# Fitting a minibinder to the helices of an AbiV protein

The site on this AbiV family abortive infection protein from Marinomonas poses a problem of mixed chemistry. Arginines and lysines stand close to exposed hydrophobic side chains, so a binder must cover nonpolar surface without stranding charges away from water. Our starting point is a three-helix minibinder. All structures and changes in binding here are computed, with none measured.

Target sequence: MPFNINQIDEYMQTLIVNAKALLRESEVLFEHKAFARSYTLSHIAREEIVMCKILYATGLRITSGIEVDWKLTMKRLQSHQLKLKQEIVGNSILAAMLDDKEDFGKMTVSADVLPYKTHNMKINSLYVDISTDGKMSDPSKVISKRLAKRNIQLACHAIDEEASAQAKMRKRSGWKVKNRPDVPSVNNMSFEDKKALIKSVVSFLVKHSEQ

Starting binder sequence: MTEKERLIDEDLFDIMLTLVASGLLDGLSDKKLESVFSFIAEMMGVEDKEEFKKRARKYYEEFVKLFNQ

In silico complex, binder last:
């Protein structure tokens, strides 16, 4: 067993603290009009939060007496595509549940395409890329102000929901971590603002999966 | 069980835990719940969607019981 329950709790708290630092740095870059790097840092903050979800589920397996496949767990923690897949699935389900008008079963999002497109956007926010056909990707042209701001909002939402969800999960499951500091929300988004944000993310994902 | 099947099951466990714990599935009709399970099956690309949805329902029920105590 590579990790015990106390180590898992420490890792999750450290990840949330680091995600908050990345978000703050992303906001500084945004205010200085460095939109490409602002996007990069907020994206990494989102990936840190997905690691928290994997770690909490692992801790619940341990406390429930379920055997943990540590090789598979480490593979999931280290894979950018696997982490992004979980976030996209979660955001898509959230948006569909918030939209009473749409049949959830008709929201088809390719699990293979969207993680690659999202990962490519992160890479293109950092590097000039020259493809084999001579086309160039310039970070300052790929990442608009609007995209960077949206990614900051997604990171902010992810951090806030994760901190709240873990507090609920510990309370309900009886999984207690003695003397751990609480990790407060990084924003004051209302429920309606969160709904609007998630709906816009799902619309974006649907448009990009269709193209 | 193959490694691919174990990875799929690990993902399903984590997804269902997160959805139930967050309260996102609270108050959903059985029709909408089945739609959620079908969507997850599509996203995961599973071959036996009916077996996958049965497992999703099992995890859902176990986690609802856990979180309503």
């Amino acid at each position: 067993m590579p990790f015990n329950i106390n180590q898992i709790d420490e890792y999750m708290q450290t990840l949330i603290v680091n995600a908050k630092a990345l978000l703050r740095e992303s906001e500084v870059l945004f205010e200085h009009k460095a939109f490409a790097r602002s996007y990069t840092l907020s994206h990494i903050a989102r990936e840190e939060i997905v690691m928290c979800k994997i770690l909490y589920a692992t801790g619940l397996r341990i406390t429930s007496g379920i055997e943990v496949d540590w090789k598979l767990t480490m593979k999931r923690l280290q894979s950018h595509q696997l982490k992004l897949k979980q976030e996209i699935v979660g955001n898509s389900i959230l948006a569909a549940m918030l939209d009473d008008k749409e049949d959830f079963g008709k929201m088809t999002v390719s699990a293979d395409v969207l993680p690659y497109k999202t990962h490519n956007m992160k890479i293109n926010s950092l590097y000039v890329d020259i493809s084999t056909d001579g086309k160039m990707s310039d970070p300052s042209k790929v990442i608009s102000k609007r995209l960077a701001k949206r990614n900051i909002q997604l990171a902010c939402h992810a951090i806030d929901e994760e901190a709240s969800a873990q507090a609920k999960m510990r309370k309900r499951s009886g999984w207690k971590v003695k003397n751990r500091p609480d990790v407060p929300s990084v924003n004051n988004m209302s429920f309606e603002d969160k709904k609007a944000l998630i709906k816009s993310v799902v619309s974006f994902l649907v448009k990009h999966s269709e193209q | 069980m193959t490694e691919k099947e174990r990875l799929i099951d690990e993902d399903l466990f984590d997804i269902m835990l997160t959805l139930v714990a967050s309260g996102l599935l609270d108050g959903l009709s059985d029709k909408k719940l089945e739609s959620v399970f079908s969507f997850i099956a599509e996203m995961m690309g599973v071959e036996d969607k009916e077996e996958f949805k049965k497992r999703a329902r099992k995890y859902y029920e176990e986690f609802v019981k856990l979180f309503n105590q």

Binder helix 1 runs past the target's Arg61, Leu72 and Arg76, helix 2 covers the target's Val89, Ile93 and Phe104, and helix 3 makes a small contact at the edge. Mutations are always in the binder, and each variant is built from and compared with the incumbent, the best design so far.

## The end of helix 3

The Phe67 to Gln variant is predicted to bind about as strongly as the starting design. Phe67 rests against the target's Arg172, and glutamine keeps that contact while adding a hydrogen bond involving the backbone. Small gains and losses appear elsewhere. The aromatic ring seems dispensable, but the incumbent stays.

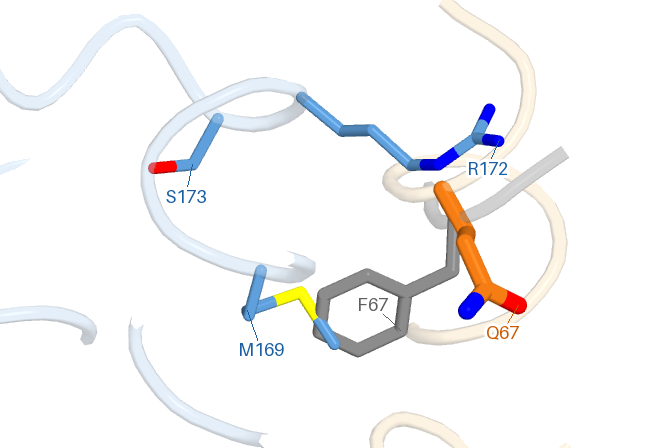
Phe67 to Gln near the target's Met169, Arg172 and Ser173, with the old side chain gray, the new one orange and target residues blue. Each close-up shows one of several predicted models, with close polar atoms joined by dashes; only those that persist from model to model count as bonds in the text.

If the binder is given Phe63 to Tyr and Phe67 to Met, it is predicted to bind worse. Phe63 only grazes the target's Leu60, so the added hydroxyl might disturb the binder's own packing. However, the variant has no reliable placement on the target, and neither mutation can be singled out.

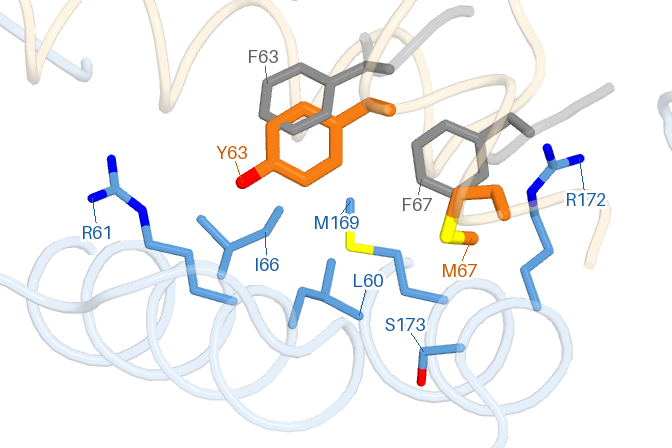
Phe63 to Tyr and Phe67 to Met, with the target's Leu60, Ile66 and Arg172.

## Charged contacts and hydrophobic cover

Here's my read on Glu10 to Asp with Lys32 to Leu: a predicted loss in affinity. Glu10, in helix 1, forms a salt bridge with the target's Arg61, as Lys32, in helix 2, does with the target's Asp100. One mutation shortens an acid and the other removes a charge. Either could matter, and the new contacts are uncertain.

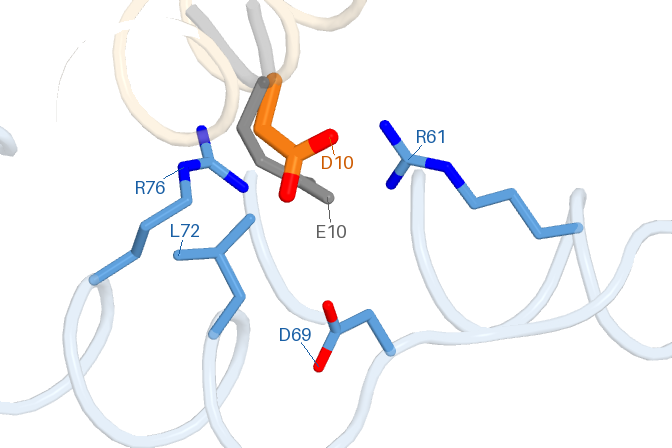
Glu10 to Asp among the target's Arg61, Leu72 and Arg76.

The variant combining Glu10 to Asp with Met43 to Lys is predicted to bind less strongly. Besides shortening the same acid, it adds a charge where helix 2 lies against the target's Val89 and Val109. No dependable arrangement emerges to show which change is responsible.

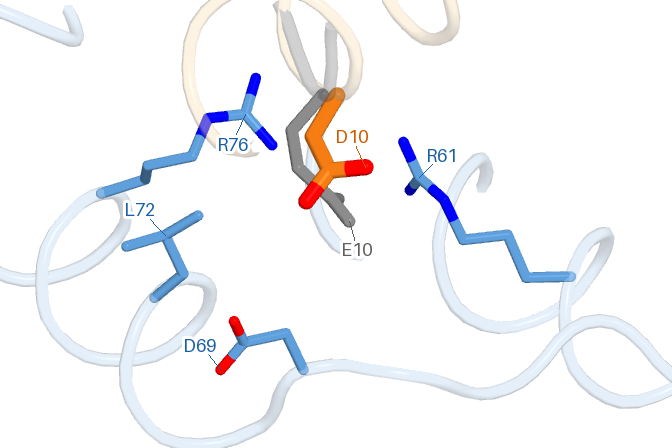
Glu10 to Asp, laid onto the incumbent's pose, near the target's Arg61 and Arg76.

Given Phe39 to Asn and Leu66 to Asn, the binder is expected to hold the target less well. Phe39 covers the target's Ser92, Ile93, Phe104 and Met107, while Leu66, in helix 3, touches the target's Leu60. Small polar amides are costly to bury without hydrogen-bond partners, a plausible explanation, although the variant's position is unresolved.

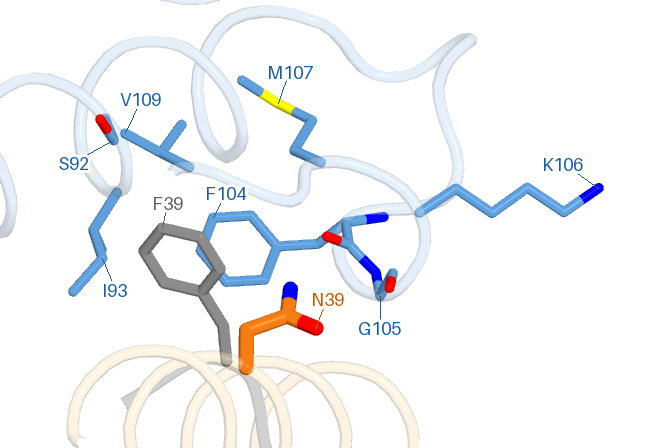
Phe39 to Asn, overlaid on the incumbent's pose, with the target's Ser92, Ile93, Phe104 and Met107.

My read on Phe67 to Glu is no real difference in predicted affinity. Glutamate still lies against the target's Arg172 and now forms a salt bridge with it. An ion pair at an exposed edge competes with water, which may be why it earns so little. The incumbent keeps Phe67.

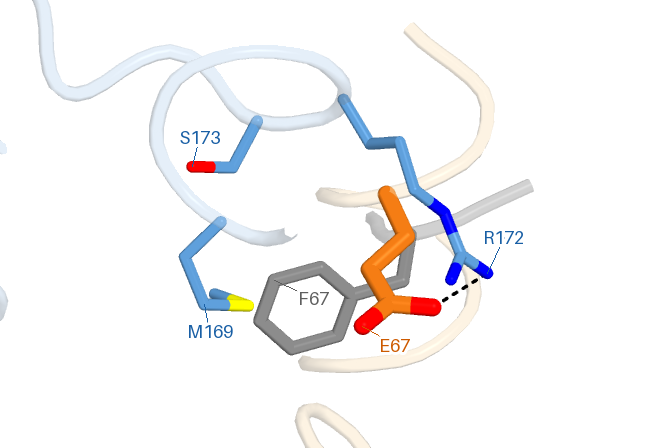
Phe67 to Glu beside the target's Arg172.

The Ser35 to Glu variant is predicted to bind about as well as the incumbent. Ser35, in helix 2, just brushes the target's Phe104, so there may be little to lose. The prediction cannot place the glutamate reliably, and the mutation is not kept.

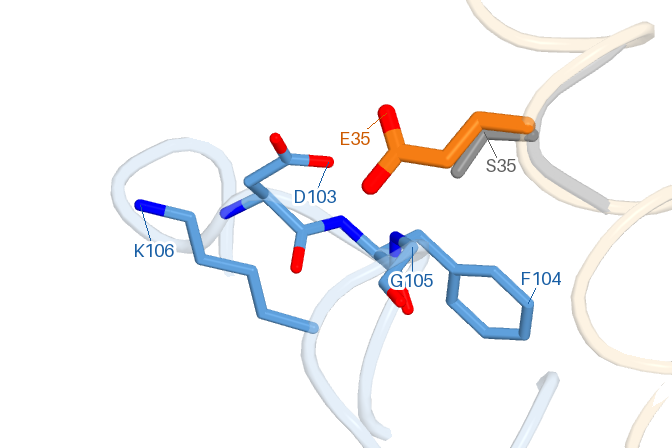
Ser35 to Glu, laid onto the incumbent's pose, near the target's Asp103, Phe104 and Lys106.

With Phe39 to Leu and Met43 to Lys, the binder is expected to bind far better. Leu39 retains the target's Ser92 and Ile93 but gives up Phe104 and Met107. Lys43 keeps the target's Val89 and trades Val109 for Ser92; its hydrocarbon stem can pack while its charged tip presumably reaches water.

The whole binder also shifts, bringing its Thr18 against the target's Tyr56 and its Ile40 against the target's Val89. Better overall seating may explain the gain, though neither mutation is tested alone. Both enter the new incumbent.

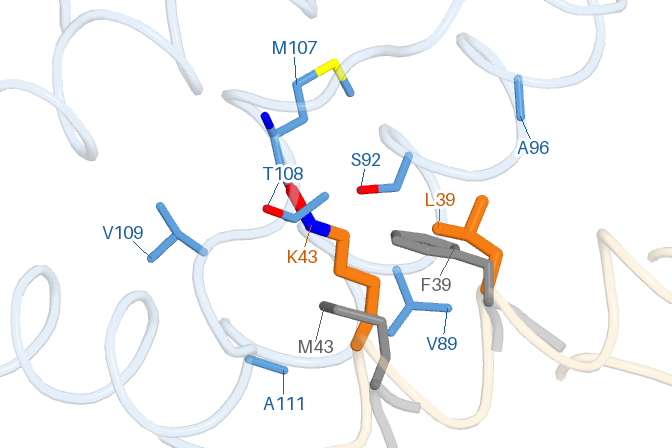
Phe39 to Leu and Met43 to Lys, with the target's Val89, Ser92, Met107 and Val109.

For Glu10 to Asp with Leu39 to Val, my read is a large loss in computed affinity. Asp10 forms salt bridges with the target's Arg61 and Arg76, and Val39 adds the target's Ala96 and Phe104 to its neighbors. Yet the binder moves again, parting its Glu3 from the target's Lys75 and its Leu7 from the target's Arg76. New local contacts need not mean a better interface.

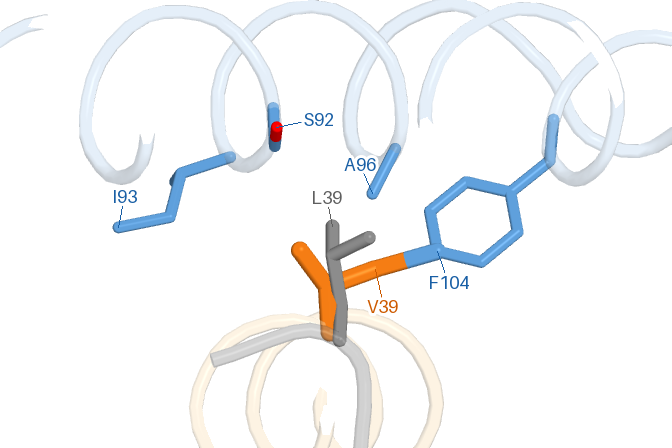
Leu39 to Val against the target's Ser92, Ile93, Ala96 and Phe104.

## The loop and its flanking helices

The Gly23 to Arg variant is predicted to bind no differently. Gly23, in the loop after helix 1, hardly reaches the target's Lys178 and Val183, and arginine finds no lasting partner. It presumably stays in solvent, and the incumbent is unchanged.

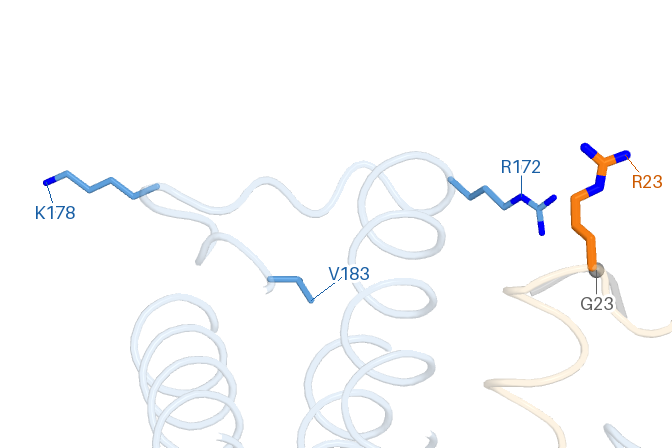
Gly23 to Arg near the target's Arg172, Lys178 and Val183.

If the binder takes Glu3 to Met and Leu17 to Pro, it is expected to bind far worse. Glu3 pairs with the target's Lys75, and Leu17 nestles against the target's Leu60, Arg61 and Ile66. Methionine cannot form that salt bridge, and proline lacks the backbone NH that helix 1 needs. Both are plausible costs, but no trustworthy complex is predicted.

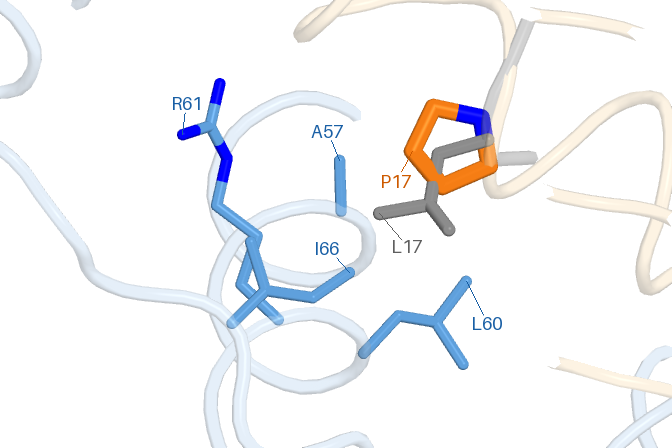
Leu17 to Pro, overlaid on the incumbent's pose, with the target's Leu60, Arg61 and Ile66.

My read on Ile40 to Thr is a drop in predicted affinity. Ile40, in helix 2, spans the target's Val89 and Ile93, whereas the smaller, more polar threonine reaches only Ile93. The binder's Leu39 also loses the target's Ile93. Although binder Ile15 picks up the target's Val89, this patch appears to need fuller hydrophobic cover from position 40.

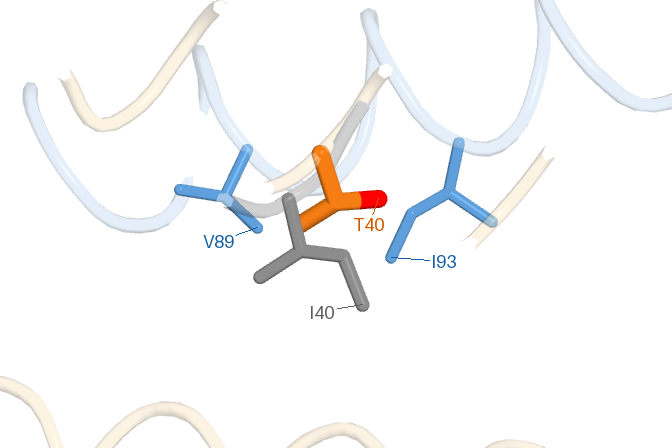
Ile40 to Thr beside the target's Val89 and Ile93.

The variant with Leu7 to Gln and Ser22 to Asn is predicted to bind much less strongly. Leu7 sits among the target's Leu72, Arg76 and Leu82, while Ser22 only skims the target's Lys178 and Val183. A polar group in Leu7's snug position is the likelier cause, but the mutations come together and the binder's placement is unclear.

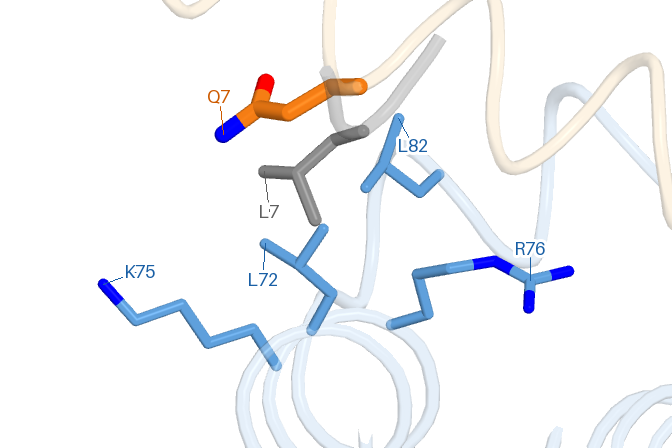
Leu7 to Gln, laid onto the incumbent's pose, among the target's Leu72, Arg76 and Leu82.

## Around the target's Arg61 and Arg76

Given Glu10 to Asn and Thr18 to Ile, the binder is expected to bind far worse. Asparagine removes the charge that pairs with the target's Arg61, and isoleucine adds bulk where Thr18 meets the target's Tyr56 and Ala57. Without a credible model of the complex, these effects cannot be separated.

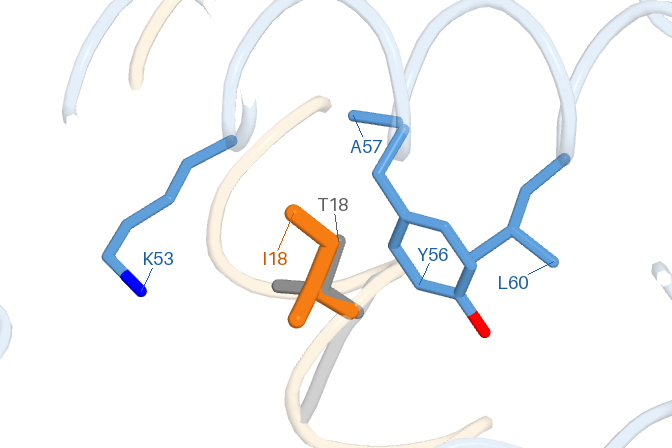
Thr18 to Ile, overlaid on the incumbent's pose, near the target's Tyr56 and Ala57.

My read on Glu10 to Asp by itself is a large predicted loss in affinity. Glu10 pairs with the target's Arg61 while lying along its Leu72 and Arg76. Aspartate keeps the charge but is one methylene shorter, and this variant settles into no clear position.

This mutation could therefore account for the earlier predicted losses that included it. Since Asp10 does reach the target's arginines in the shifted Val39 variant, I infer that glutamate's length lets the salt bridge form with the rest of the binder well seated.

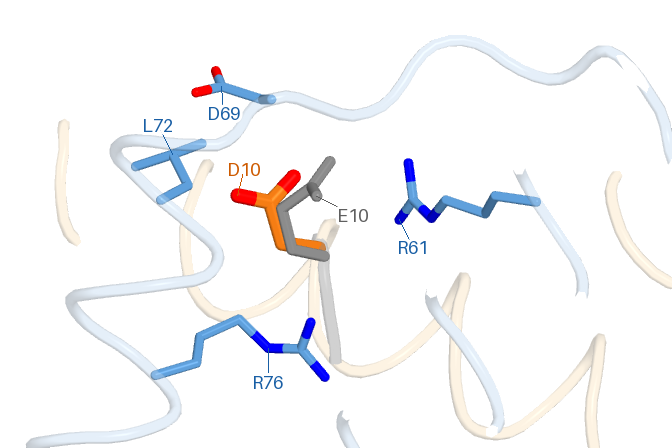
Glu10 to Asp, laid onto the incumbent's pose, with the target's Arg61, Leu72 and Arg76.

The Asp11 to Thr variant is predicted to bind much more strongly. Asp11 forms a salt bridge with the target's Arg76; threonine hydrogen-bonds to it instead and also touches the target's Gln86. Binder Ile15 gains the target's Val89 and binder Lys43 the target's Ile88, while binder Leu7 and Glu10 leave the target's Arg76.

With the binder's Glu10 and Asp14 close by, another acid may be redundant and costly to strip of water. Thr11 joins Leu39 and Lys43 in the new incumbent.

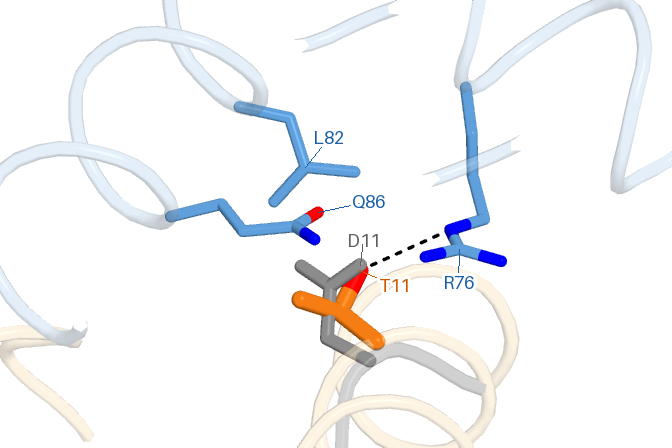
Asp11 to Thr among the target's Arg76, Leu82 and Gln86.

If the binder is given Phe13 to Ile and Ile40 to Arg, it is expected to bind far worse. Phe13's ring lies against the target's Arg61 and Ile66, and Ile40 covers the target's Val89 and Ile93. Losing that broad ring or burying a charge could each hurt, though the variant's contacts cannot be established.

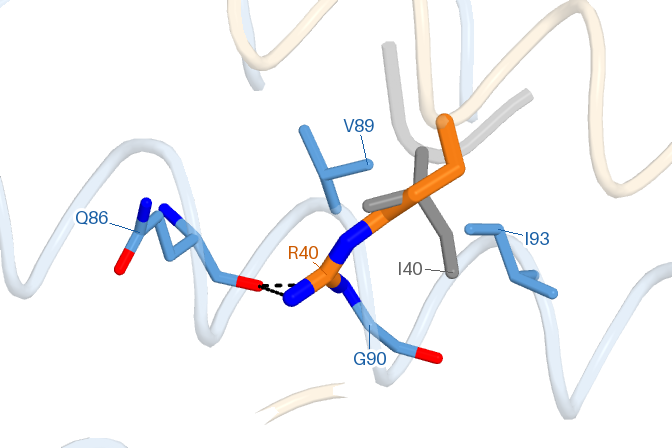
Ile40 to Arg, with the target's Gln86, Val89 and Ile93.

For Thr18 to Met with Phe67 to Val, my read is a steep fall in computed affinity. Met18 still touches the target's Tyr56 and Ala57, and Val67, like Phe67, touches the target's Val177. Elsewhere, binder Leu24 loses the target's Met97 and binder Lys43 the target's Ile88. These modest changes do not readily explain so large an effect.

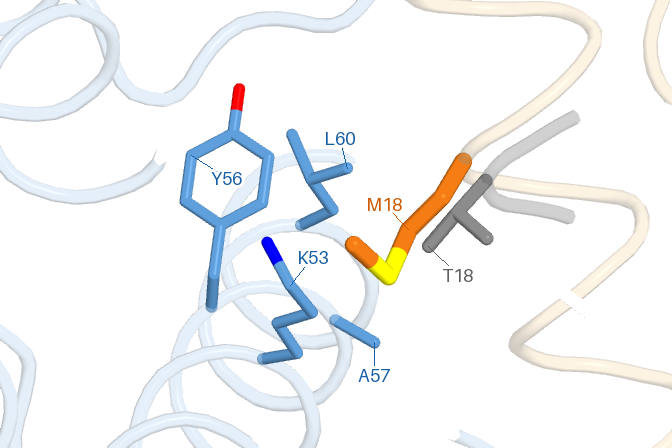
Thr18 to Met near the target's Tyr56, Ala57 and Leu60.

## What this surface asks of a binder

The best design carries Asp11 to Thr, Phe39 to Leu and Met43 to Lys. Its interface is modelled with confidence, and it is predicted to bind far better than the start.

Final binder sequence: MTEKERLIDETLFDIMLTLVASGLLDGLSDKKLESVFSLIAEKMGVEDKEEFKKRARKYYEEFVKLFNQ

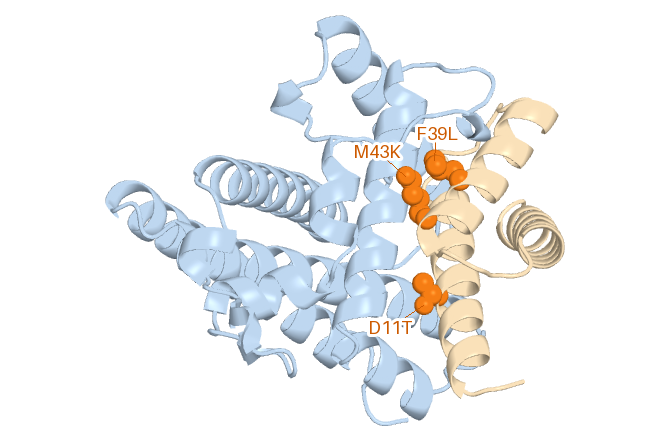
The final complex, with the target pale blue, the binder pale orange and the side chains that differ from the start as orange spheres.

On binder helix 1, the predictions favor a full-length glutamate at position 10 for the target's Arg61, and neutral threonine over aspartate at 11 beside the target's Arg76. Binder Asp14 pairs with both arginines, though it is never varied. The binder's Leu7, Phe13 and Leu17 supply the surrounding nonpolar packing, and its Thr18 seems best left small, but these are changed only in pairs.

On helix 2, the predictions favor isoleucine at 40 over the target's Val89 and Ile93, flanked by the binder's combination of Leu39 and Lys43. Extra charges at the binder's peripheral positions 23, 35 and 67 offer no predicted benefit. The clearest things to avoid are shortening Glu10 and making Ile40 smaller and polar; proline within helix 1 and polar replacements for the packed leucines also look risky.